Researcher: This site asks a binder to cover exposed strands where greasy side chains lie among polar ones, bordered by many acidic residues. How does a nanobody bury that surface while satisfying its polar groups? The target is UPF0150 protein jhp_0960 from Helicobacter pylori.

Target sequence: MLINAVIEKDENGYFAFVPFLKGCVSQGKSYEEALRNIKEAIELYLGDLEADELAFLSKKNSVIAPIEIAFA

Starting nanobody: QLQLVESGGGLVQPGGSLRLSCEASGFTFSNAIDYWYRQAPGKQRELVAFIYSERHLDYADSVKGRFTISRDNAKNTVYLQMNSLRPEDTAIYYCAKVLYLDGTRYAYWGKGTPVTVSS

Backbone model:
């Protein structure tokens, strides 16, 4: 199952979150650390789901589409 | 050794307000992720809100617009301002703090503070 995460750098390091999984977030001092930590957070989050919730997530069909907007 | 203590729970009428506090003792963290969860009798524990920073916070759909999470790093305290309370908000409210030290995840939980919304 593929789950999309977003990783953003800020003044405290790197913050990672999963748009579909509210509250599934992590932090790291580097991009690689935040990536590892969000994978762990996803695994914990999914482990707390009931079987019907997990089945519903595994059937979701979603894409990430980058949209270019011209601002002048 | 980090300990979390919730306070501010109680009995309130529908439409009322409460402010929950979660005070951390032991040491302070600027990079922690703070959560509020709640659990009503016979129900699964559910996320209420989380905060990492002013730009990274969110709420369960059921409380969005009514609850506000915040924190005061100088007091090492996380708050949940609960407005326009409804009977379905009745639950034990728990704070949690997650932090990463040397690549290791640590999670700490408070003991809970009960909130009852009833006429």

Modeller: Every structure and outcome here is computed, with designs judged at their predicted interface, and nothing is measured. Numbering runs sequentially along each chain, without an antibody scheme. Each candidate is built from the best design so far and compared with it.

Researcher: In the binder's CDR2, Y52 rests against target F15 and Q27. What does Y52H do?

Modeller: It comes out behind in the prediction, so Y52 stays. Histidine hydrogen-bonds to target D10 and, through its backbone, N12, and touches G13 and F15. It gives up Q27, suggesting that the smaller ring spans this patch less well.

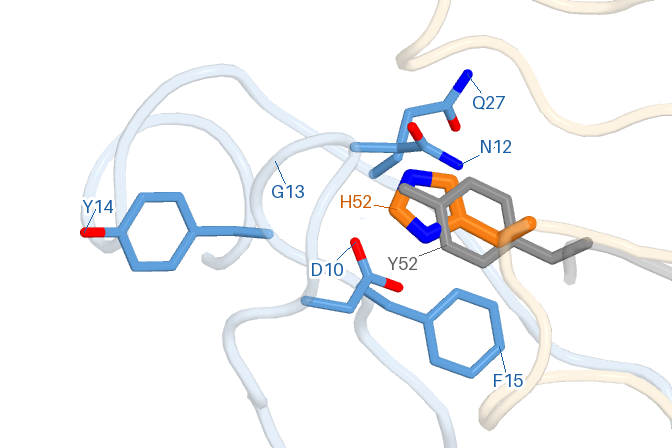
Y52H near target D10, N12, F15 and Q27, with the old side chain gray, the new one orange and target residues blue. Here and below, any dashes link polar atoms that lie close in one sampled model; the text goes by what most predictions agree on, which may be fewer bonds.

Researcher: In CDR1, binder N31 touches target Q27. What about N31Y?

Modeller: That candidate comes out ahead and is carried forward. Tyrosine keeps target Q27 and also reaches N12. Its broad ring probably covers more of this polar surface, although binder Q44 loses a hydrogen bond to the backbone of target D48.

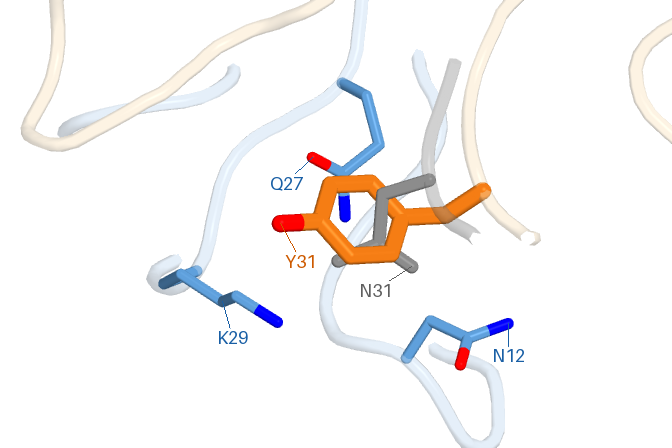
N31Y beside target N12, Q27 and K29.

Researcher: With Y31 now lying against target N12 and Q27, how does Y31Q fare?

Modeller: The prediction puts it behind. Glutamine hydrogen-bonds to target N12 but leaves Q27, and binder Y52 loses a hydrogen bond it now makes to target D10. A flexible amide seems a poor replacement for the ring.

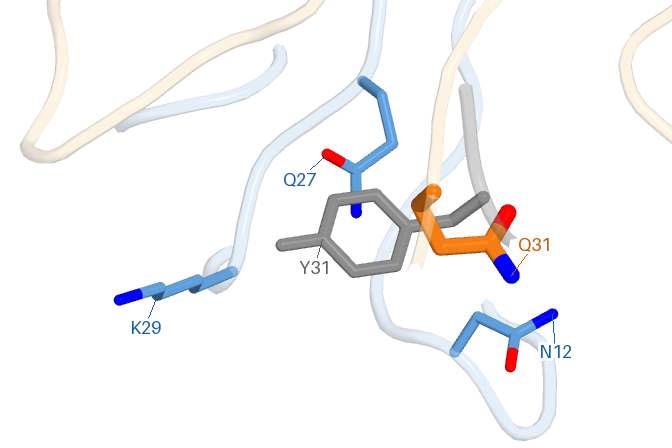
Y31Q with target N12, Q27 and K29.

Researcher: Binder Y100, in CDR3, covers target S26, Q27 and N37. What happens with Y100N?

Modeller: It falls far behind. Asparagine retains only target N37, while binder Y35 loses its hold on target G23. The tyrosine likely bridges strand and helix, helping to seat other parts of the binder too.

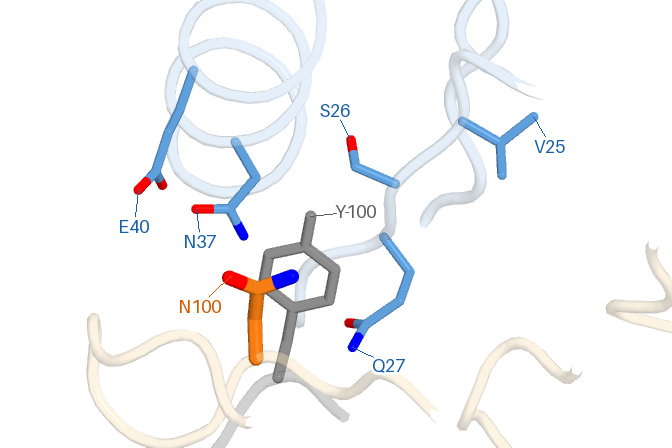
Y100N near target S26, Q27 and N37.

Researcher: Binder S30 has no consistent partner on the target. Does S30H change anything?

Modeller: It comes out about level and is not kept. Histidine meets target N12 and hydrogen-bonds to it, and binder R45 gains a salt bridge to target D48. Such polar contacts may only repay the cost of displacing water.

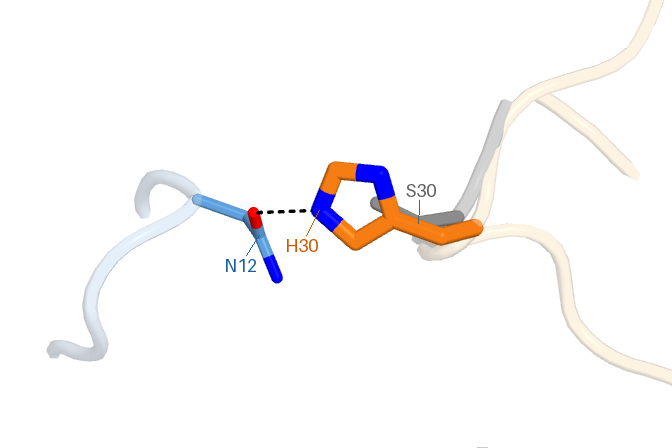
S30H beside target N12.

Researcher: Binder R105, in CDR3, leans on L44 in a target helix. And R105H?

Modeller: This one lands behind. Histidine keeps target L44 and hydrogen-bonds to E40, but binder Y31 loses target N12 and Q27. The shorter side chain may shift the binder at the expense of CDR1.

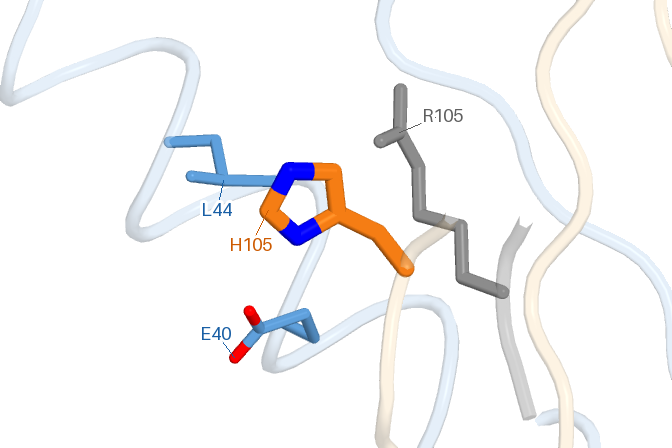
R105H with target E40 and L44.

Researcher: Further along CDR3, A107 makes no lasting target contact. What does A107D give?

Modeller: It moves ahead in the prediction, making N31Y+A107D the best design so far. Aspartate has no stable partner on the target either, so the contacts do not explain the gain.

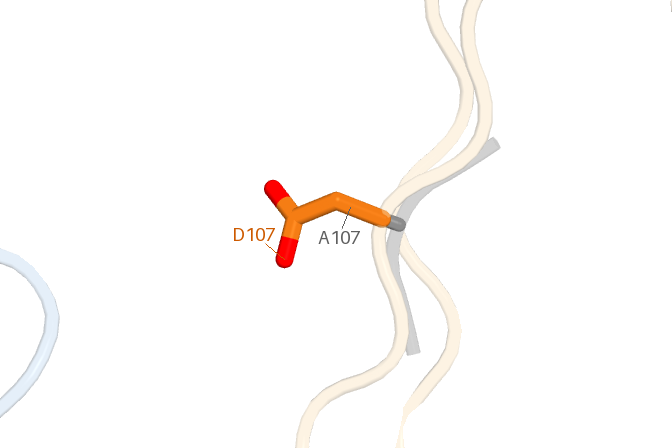
A107D, with no target residue close enough to draw.

Researcher: Binder F29, in CDR1, also lacks a regular target contact. How about F29Y?

Modeller: It edges slightly ahead and joins the substitutions carried forward. Tyrosine adds no steady contact. An effect on loop shape is possible, but that is conjecture.

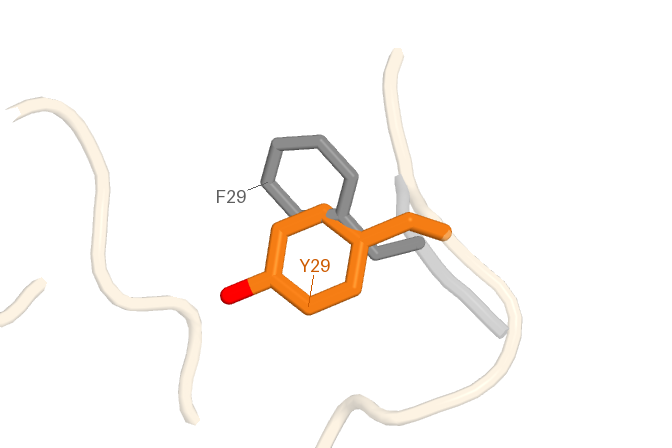
F29Y, with no target residue near enough to show.

Researcher: In this design, Y31 touches target N12 and Q27 and hydrogen-bonds to K29. What follows from Y31D?

Modeller: The candidate comes out behind. Aspartate hydrogen-bonds to target Q27 but loses N12 and forms no salt bridge with K29. A negative charge apparently cannot make up for the missing reach.

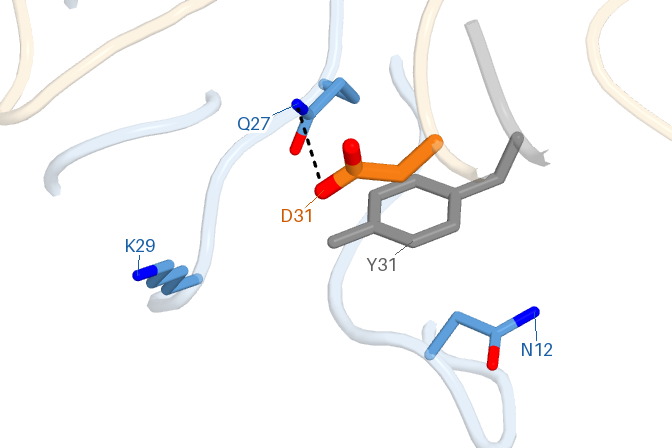
Y31D near target N12, Q27 and K29.

Researcher: Binder T104, in CDR3, has no settled target contact. What is predicted for T104K?

Modeller: It ends up behind, so threonine stays. Lysine finds no lasting partner despite the target's acidic residues, and binder Y31 loses its hydrogen bond to target K29. The contacts leave the link between those changes unclear.

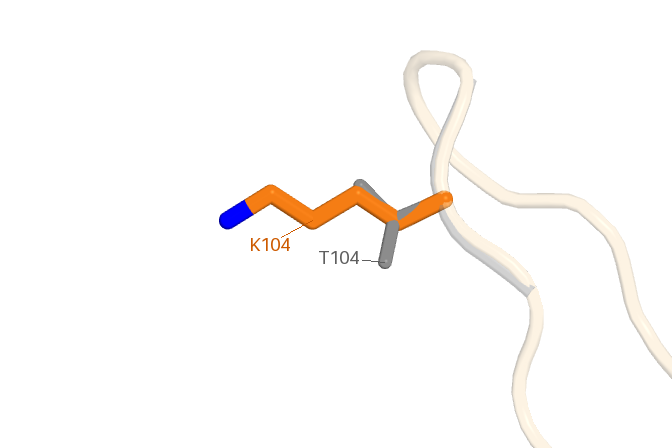
T104K, with no target residue within drawing range.

Researcher: Y31N replaces the ring that meets target N12, Q27 and K29 with the starting residue. Where does that land?

Modeller: Behind the best design so far. Asparagine touches target N12 and Q27 and hydrogen-bonds to Q27, while binder S30 gains bonds to N12. The bond to target K29 goes, however, and the extra polar contacts seem worth less than tyrosine's surface and length.

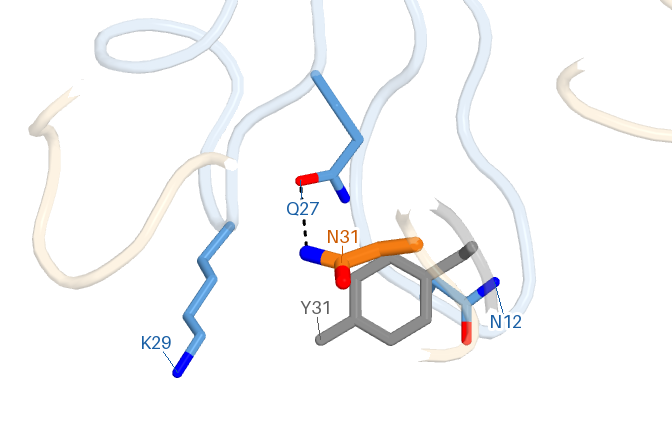
Y31N beside target N12, Q27 and K29.

Researcher: Binder Y52 sits against target F15 and Q27 and hydrogen-bonds to D10. What about Y52F, which removes its hydroxyl?

Modeller: The prediction places it far behind. Phenylalanine touches target D10, N12, F15 and Q27, with a backbone hydrogen bond to N12, but the D10 bond disappears and binder Y31 loses its contacts. Since histidine bonds to D10 and still trails, this position probably needs the large ring and polar tip together.

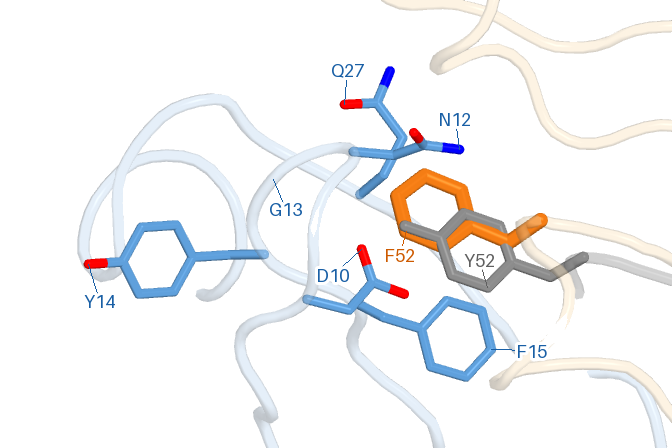
Y52F with target D10, N12, F15 and Q27.

Researcher: Binder R105 now lies along target E40 and L44. How does R105L compare?

Modeller: It drops far behind. The binder's modelled placement is too uncertain to describe new contacts. With histidine also behind, arginine's length and positive charge may suit this partly greasy, partly acidic helix.

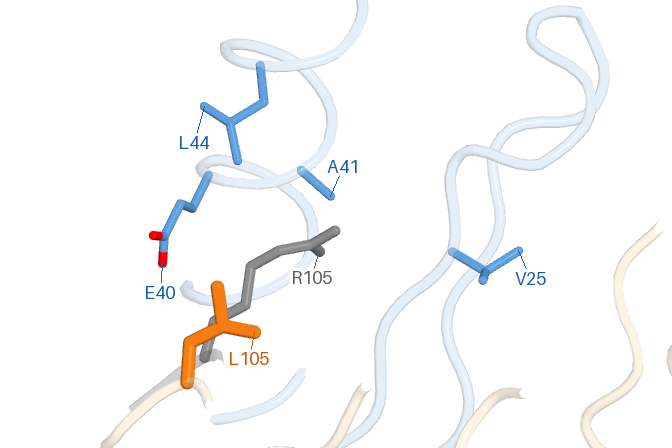
R105L near target V25, E40, A41 and L44.

Researcher: What if Y31S puts a serine where the tyrosine meets target N12, Q27 and K29?

Modeller: Serine comes out behind. It still touches target N12 and Q27 but has no bond to K29. A hydroxyl on so short a side chain appears insufficient, consistent with the other smaller residues here.

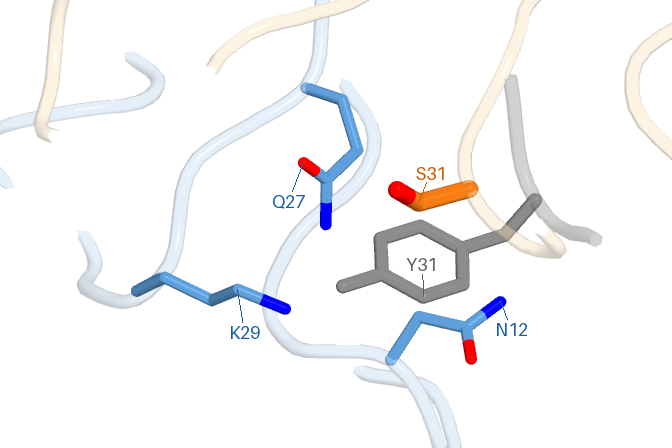
Y31S with target N12, Q27 and K29.

Researcher: Binder R55, in CDR2, has no persistent target partner. What does R55S do?

Modeller: The prediction is essentially unchanged, and R55 stays. Serine likewise makes no steady contact, though binder Q44 regains its bond to the backbone of target D48. The arginine seems to contribute little.

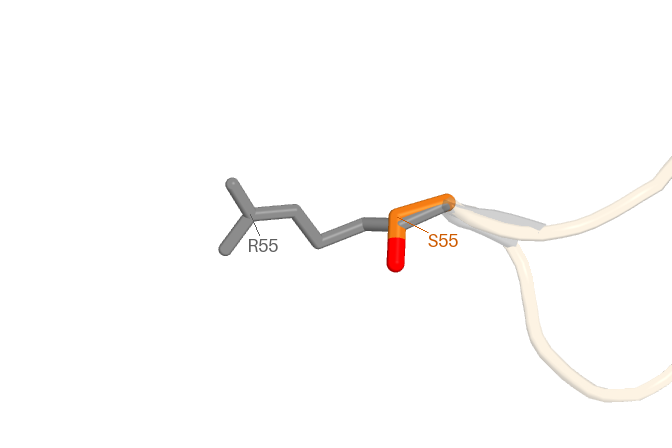
R55S, with no target residue close enough to appear.

Researcher: Binder Y35, in CDR1, lies over target G23 and hydrogen-bonds to its backbone. And Y35M?

Modeller: That candidate comes out far behind. Methionine only grazes target G23 and V25, and binder Y31 loses target Q27 and K29. Glycine leaves its backbone accessible, which likely suits a flat ring with a hydroxyl, and methionine offers neither.

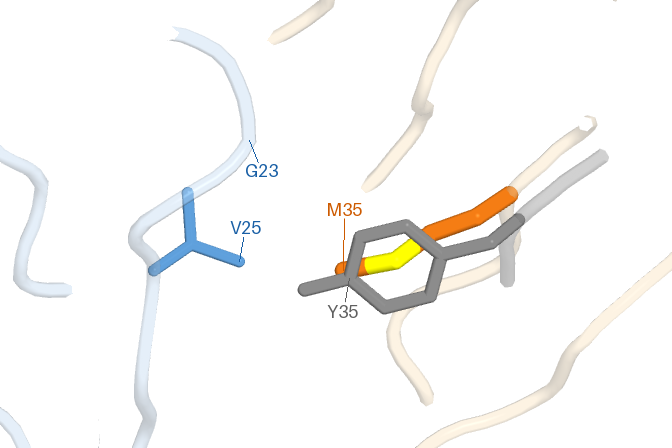
Y35M beside target G23 and V25.

Researcher: Which design is best overall?

Modeller: F29Y+N31Y+A107D, which comes out far ahead of the start in the prediction. Its interface is modelled with moderate confidence, and whether it really binds is unknown.

Final sequence: QLQLVESGGGLVQPGGSLRLSCEASGFTYSYAIDYWYRQAPGKQRELVAFIYSERHLDYADSVKGRFTISRDNAKNTVYLQMNSLRPEDTAIYYCAKVLYLDGTRYDYWGKGTPVTVSS

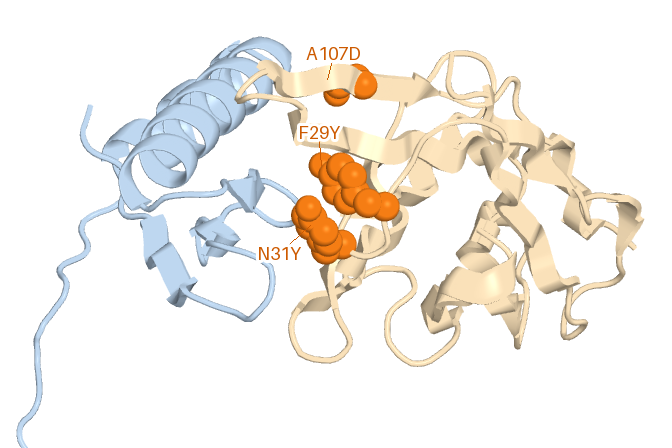
The whole final complex, with the target pale blue, the binder pale orange and side chains that differ from the start as orange spheres.

Researcher: What does this target want from a binder, then?

Modeller: The predictions favor tyrosines that combine a broad face with a polar tip. Binder Y31 spans target N12, Q27 and K29, and Y35 meets the backbone of target G23. Binder Y52 joins target D10 to the F15 and Q27 patch, while Y100 bridges target S26, Q27 and N37. They also favor a long, charged arginine at binder position 105, against target E40 and L44.

Around these, binder I33 and F50 cover target V25, H56 bonds to target E8, and D61 pairs with target K22, though no candidate tests them. Binder D107 and, slightly, Y29 are favored without steady target contacts.

The predictions argue against shrinking the interface tyrosines, removing the hydroxyl at binder position 52, replacing R105 with histidine or leucine, or placing lysine at 104. At this site, they favor keeping a well-placed tyrosine over trading it for a new hydrogen bond from a smaller side chain.